Designing a minibinder against UPF0102 protein SAMN02745247_02071

Target, from Butyrivibrio hungatei: MSSKEIGKWYEIVAREYIKSNGGRILDANFRAKCGEIDIIAGDGEYLCFIEVKYRKDAKYGGPEAAVSLSKQKKICKTSLFYLLCHSLSEDIPIRYDVISISGEQDSVSIHWDKDSFDFI

Starting binder, 69 residues: MTDEEDFERFARQMIRLLVSQGVLDRDRLLRVGREAIREVYPGEEEQERYFPRFDELVEEILEEHARAQ

The predicted pose of the binder on its target:
Amino acid sequence: MSSKEIGKWYEIVAREYIKSNGGRILDANFRAKCGEIDIIAGDGEYLCFIEVKYRKDAKYGGPEAAVSLSKQKKICKTSLFYLLCHSLSEDIPIRYDVISISGEQDSVSIHWDKDSFDFI
Amino acid sequence: MTDEEDFERFARQMIRLLVSQGVLDRDRLLRVGREAIREVYPGEEEQERYFPRFDELVEEILEEHARAQ
């Protein structure tokens, strides 16, 4: 299975996890000239722009790579375009989240890191 | 390694995660499976192969969960 196909599996897992935890999926794979956002969801009063990452098992202690500063900038810029396209005010509560999925053979763990980084 | 082995692994991972989160409705699990398979496998032959196999995995895992209760 290609890395793109694996990514699709994990994005679907993340969307279902969000729904099971009270979130509402508003869009997926939103693309603009400036970047892409994996999932756009409502969580309570927040409009959430969510990056999905698959990470290697951290069993042997290496720090998990955070979303790079470059990627954070692209997500933030792309989120502003989303607001413009939907005529949404920048005054609405906005959050940037990361969903991390760690997989081993027959098990998966998932973590929704809410408010993972600020607008930049 | 094989496409079938990969399908089995990811399908089981997805179903088990959802069941662990309290998603026990068969119809919802089956709909998730249809969505996932259509997104991952664009060909009709692969879809026709994997739809019934996913359904079997859902039944297997729901029975497994029920016995553990």

The site centers on a helical stretch of the target, with nonpolar or aromatic I6, W9, Y10, I12, V13 and Y17 among charged K8, R15 and E16. Beside it lie M1, the G103–D106 loop and strand residues including V108 and I110. The binder meets this surface with its first and second helices.

All structures and binding effects here are computational predictions, with no experimental measurements behind them. Each round swaps binder residues in the reference, the best design so far.

1. F10Y+M14F alters the first helix, where F10 touches target M1, I6, W9 and Y10, and M14 touches target W9, I12 and V13. The way I see it, the pair is a non-event for predicted binding. The new tyrosine loses target Y10, while F14 keeps methionine's partners. Aromatic rings seem tolerated here, but the reference stays.

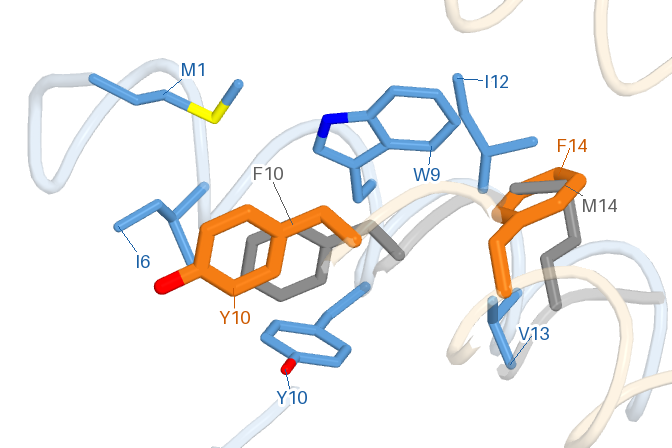
F10Y+M14F beside target M1, I6, W9, Y10, I12 and V13, with old side chains gray, new ones orange and target residues blue. The close-ups each come from a single predicted structure, whose polar contacts are dashed; some don't hold up in repeat predictions, and the text doesn't count them.

2. M14L+L18F+Q21G replaces M14 on that same patch, L18 against target E16, and Q21, which touches target Y17 and hydrogen-bonds to target N21. Should these swaps be made, recognition is predicted to continue about unaltered. L14 reaches only target W9, F18 retains E16, and G21 makes no lasting contact. The contacts do not explain why these losses cost so little.

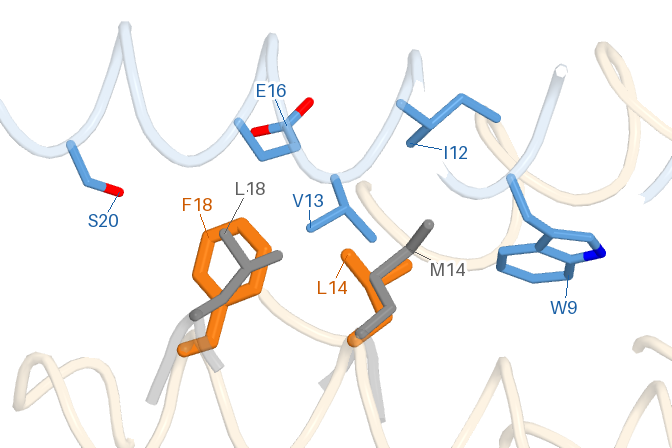
M14L+L18F near target W9, I12, V13, E16 and S20.

3. F10M replaces the ring lying against target M1, I6, W9 and Y10. The variant's predicted affinity increases. Methionine keeps those partners and adds a backbone hydrogen bond with target W9. Its flexible, nonpolar chain probably fits among them better than a rigid ring. This becomes the reference.

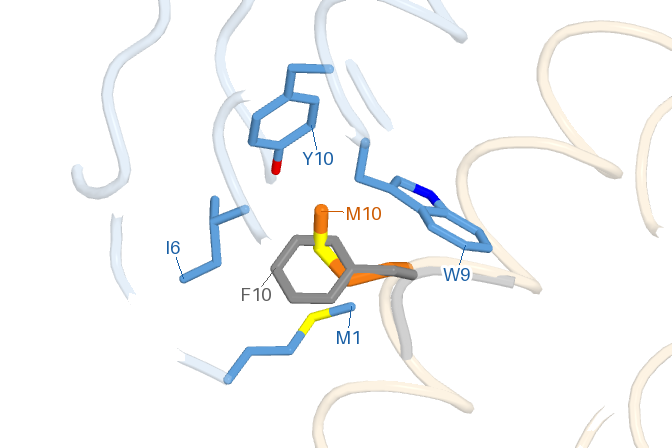
F10M among target M1, I6, W9 and Y10.

4. D6F+L18Y changes D6, hydrogen-bonded to the backbone of target M1, and L18, against target E16. I read this as a large loss for predicted binding. F6 touches target M1, E5 and I6 without that bond, and Y18 hydrogen-bonds to E16. Binder M10 and M14 both lose contacts, so the added bulk may unseat the helix.

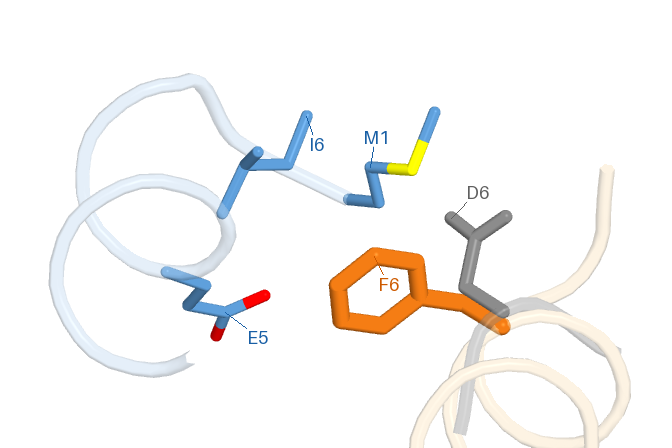
D6F beside target M1, E5 and I6.

5. Q13L replaces a glutamine that hydrogen-bonds to target Y10 and the backbone of Q105 and S107, and touches D106 and V108. Should it be made, recognition is expected to deteriorate. Leucine touches only target Y10 and V108. In this reference, its nonpolar contact apparently does not repay the lost hydrogen bonds.

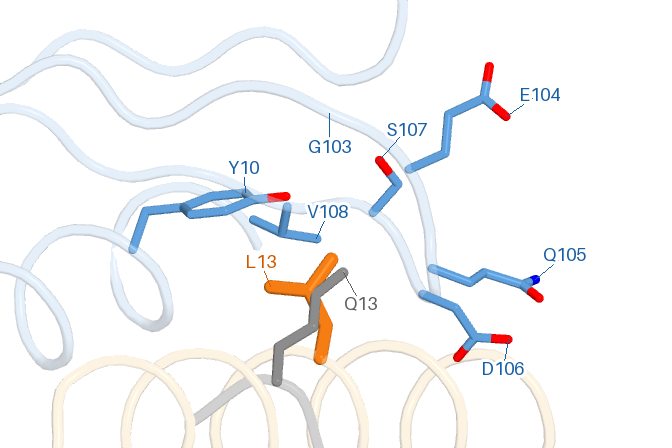
Q13L beside target Y10 and G103–V108.

6. A11T+Q13M changes that glutamine along with A11, which grazes target W9. Predicted affinity falls sharply. T11 remains peripheral, and M13 touches target Y10 and V108 without hydrogen bonds. Their loss may contribute, as may threonine's poorer fit to a helix.

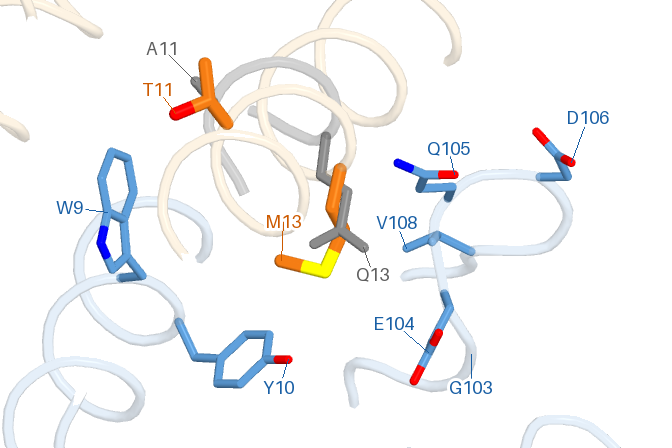
A11T+Q13M near target W9, Y10, Q105 and V108.

7. D3I replaces an aspartate near the binder's N-terminus that hydrogen-bonds to the backbone of target M1. To my eye, this is a loss for modelled binding. Isoleucine finds no steady partner. Aspartate may suit this edge because it accepts hydrogen bonds and is generally favorable at the start of a helix.

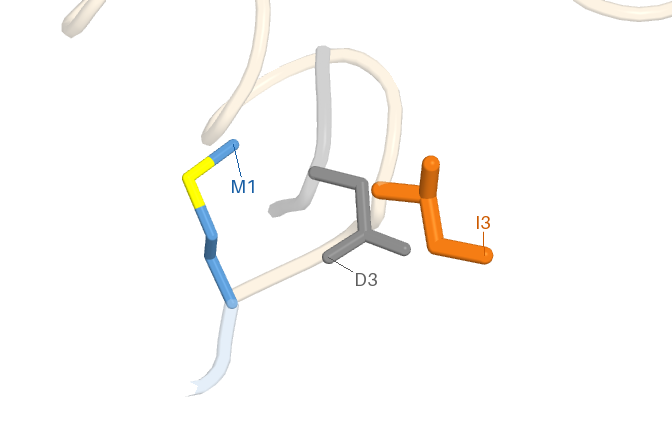
D3I near target M1.

8. R28K+E39N alters the second helix, where R28 forms a salt bridge with target E16, and E39 forms one with target R15 while touching I12. With these swaps, predicted recognition is about unchanged. Both bridges vanish. K28 sits near the like-charged target K19, while N39 keeps I12 and makes a backbone hydrogen bond with target K8. The bridges may add little because water competes for charged groups.

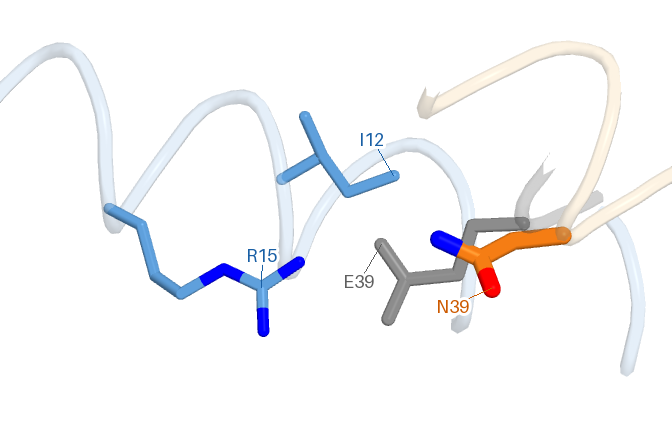
E39N beside target I12 and R15.

9. M10N replaces the methionine nestled among target M1, I6, W9 and Y10. The variant's computed affinity drops steeply. Asparagine retains only target W9, and is probably too short and too polar for this largely nonpolar patch.

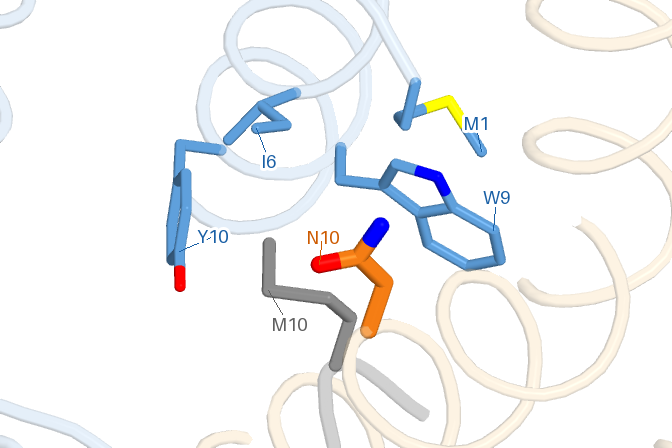
M10N among target M1, I6, W9 and Y10.

10. D6I+M10I+Q13T changes D6 at target M1, M10 at the W9 patch and Q13 at the loop. As I see it, this is a large predicted loss for binding. I6 of the binder loses its hydrogen bond, and I10 reaches only target I6 and W9. T13 still bonds to the backbone of target Q105, but no longer to Y10. All the new residues branch near the backbone, which may strain the helix, though no single swap can be blamed.

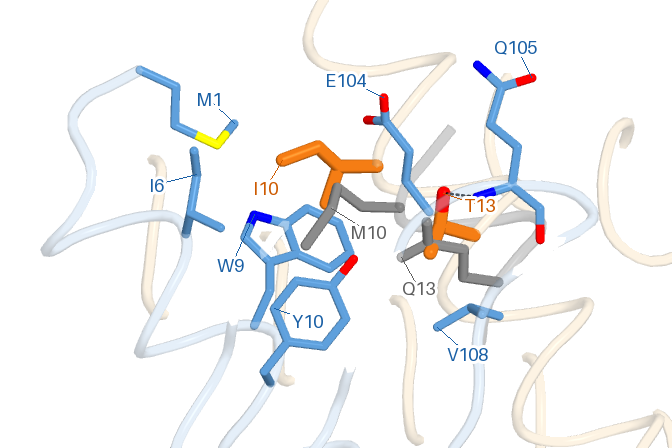
M10I+Q13T near target M1, I6, W9, Y10, Q105 and V108.

11. F7Y+L17A changes F7, against target W9, and L17, against target Y17 and V108. Should both be made, recognition is predicted to weaken. Y7 keeps target W9, but A17 only brushes target V13, V108 and I110. An unfilled space is a plausible cause, though the added hydroxyl could also matter.

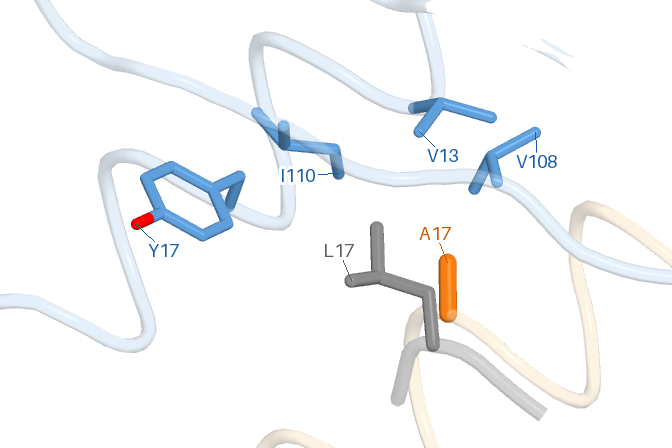
L17A near target V13, Y17, V108 and I110.

12. M10Q returns to the methionine touching target M1, I6, W9 and Y10. Predicted affinity decreases. Glutamine keeps all but target Y10 and lacks the backbone hydrogen bond. Its smaller penalty than asparagine's suggests that reach helps, while its deficit against similarly sized methionine suggests that nonpolar character matters too.

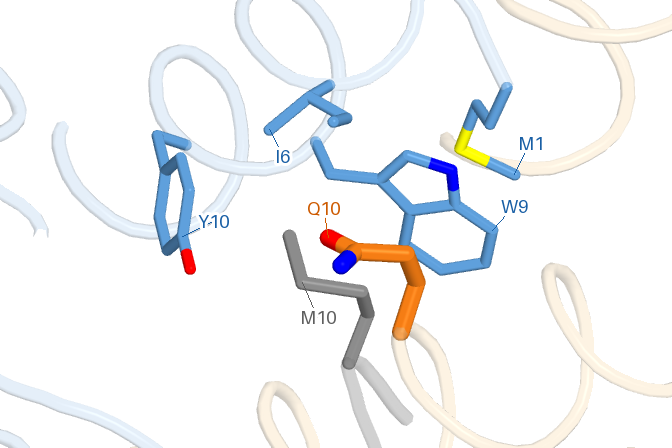
M10Q among target M1, I6, W9 and Y10.

13. M14I replaces the side chain covering target W9, I12 and V13. I would call it a non-event for computed binding. Isoleucine trades target I12 for Y10, suggesting that this patch accepts several nonpolar shapes. The reference is unchanged.

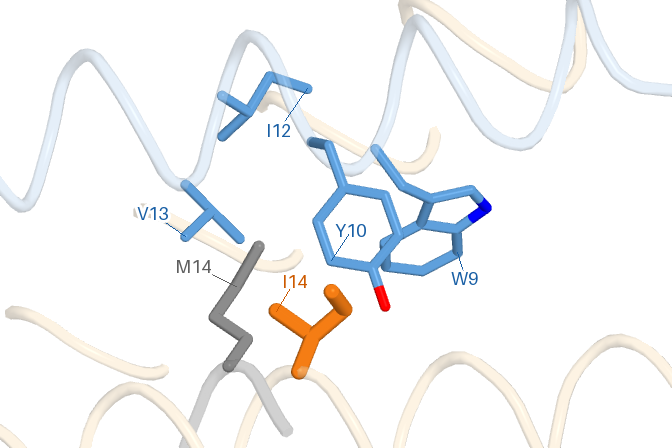
M14I beside target W9, Y10, I12 and V13.

14. L17F replaces the leucine touching target Y17 and V108. With it, recognition is expected to stay much the same. The ring adds target V13 and I110, but binder D3, Q13 and R16 lose contacts, perhaps offsetting the gain. Leucine stays.

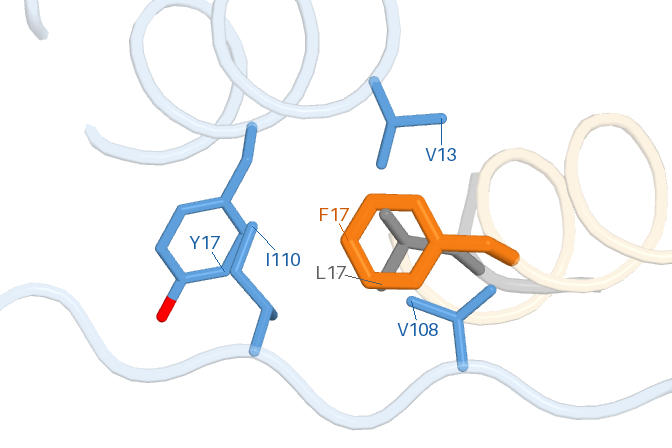
L17F among target V13, Y17, V108 and I110.

15. E39N, now alone, replaces the glutamate that touches target I12 and pairs with R15. Predicted affinity is maintained. Asparagine only skims target K8 and I12, supporting the inference that this salt bridge is dispensable. The swap is not kept.

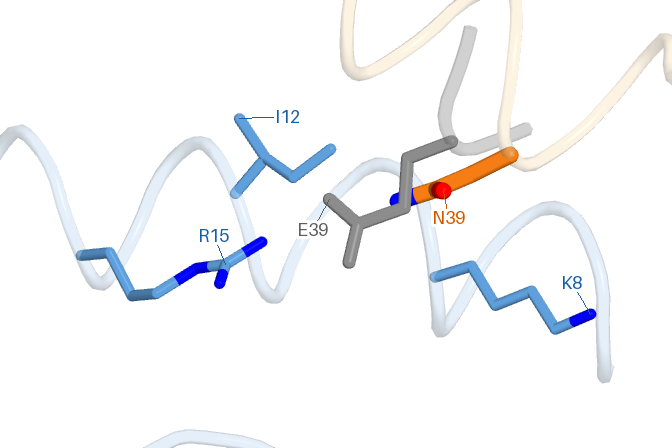
E39N near target K8, I12 and R15.

16. M14R+R28K changes M14, on target W9, I12 and V13, and R28, paired with target E16. The way I see it, predicted binding suffers a large loss. R14 takes over the E16 bridge but loses target V13, and K28 has no stable contact. Since R28K was tolerated in round 8, the likelier cause is a charge placed on the nonpolar patch.

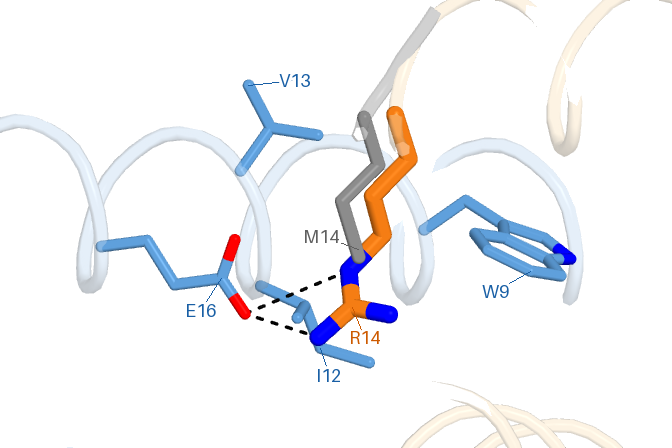
M14R beside target W9, I12, V13 and E16.

17. M14F+Q21I changes M14 on that patch and Q21, which touches target Y17 and S20 and hydrogen-bonds to N21. Should these be made, recognition is predicted to improve. F14 keeps methionine's partners, I21 retains only target Y17, and binder L17 gains target Y10 and V13. Closer nonpolar packing may explain the gain, though neither swap is isolated. Both enter the reference.

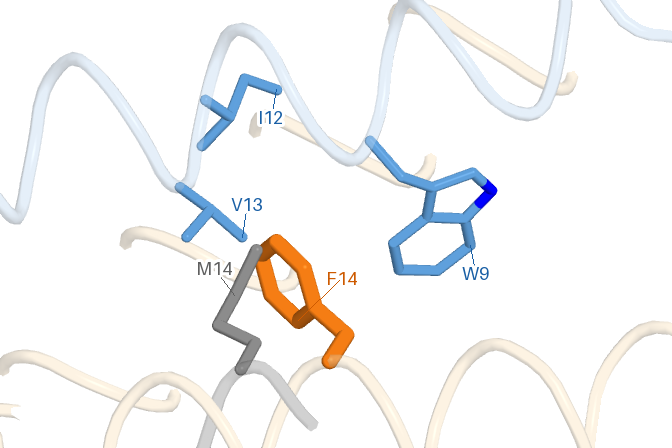
M14F against target W9, I12 and V13.

18. Q13L+S20H+Y41F changes Q13, now hydrogen-bonded to target Y10 and the backbone of Q105; S20, which has no regular partner; and loop residue Y41, which grazes target M1 and W9. Predicted affinity increases. L13 touches target Y10 and E104, H20 reaches V108, and F41 stays peripheral. Binder R16, L17 and I21 gain target Q105, I101 and E16, respectively. Q13L alone was unfavorable in round 5, so its companions or the changed reference probably make the difference. All are kept.

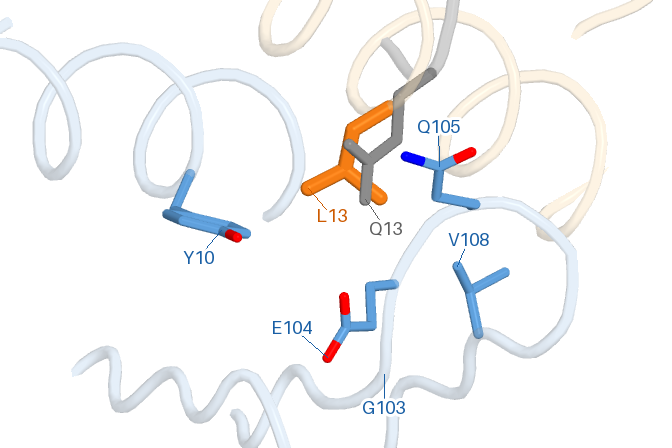
Q13L beside target Y10, G103, E104, Q105 and V108.

The best design overall is that of round 18, carrying F10M+Q13L+M14F+S20H+Q21I+Y41F. It is predicted to bind far better than the start, and its modelled interface is confident.

Final binder: MTDEEDFERMARLFIRLLVHIGVLDRDRLLRVGREAIREVFPGEEEQERYFPRFDELVEEILEEHARAQ

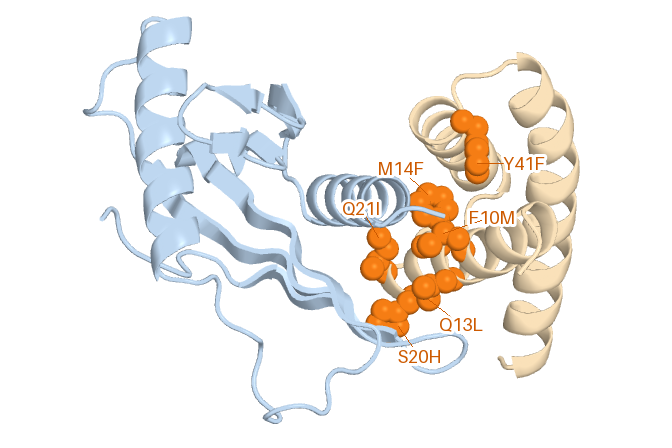
The final complex, with the target pale blue, the binder pale orange and side chains that differ from the start as orange spheres.

The predictions favor a nonpolar face on the binder's first helix, covering target W9, Y10, I12 and V13 and extending to V108 and I110. Binder position 10 gives the clearest lesson: long, flexible, nonpolar methionine does best. Position 14 accepts several hydrophobic residues, and position 17 suits leucine or phenylalanine. F14 with I21 is favored as a pair. At position 13, glutamine's hydrogen bonds appear useful in the earlier reference, and leucine is favored only alongside H20 and F41 in the later one.

At the edges, the predictions favor keeping binder D3 and, less certainly, D6, near target M1. The salt bridges from binder R28 and E39 appear replaceable. They argue against polar amides at position 10 and, on evidence from combined swaps, against a charge at 14 or a very small side chain at 17.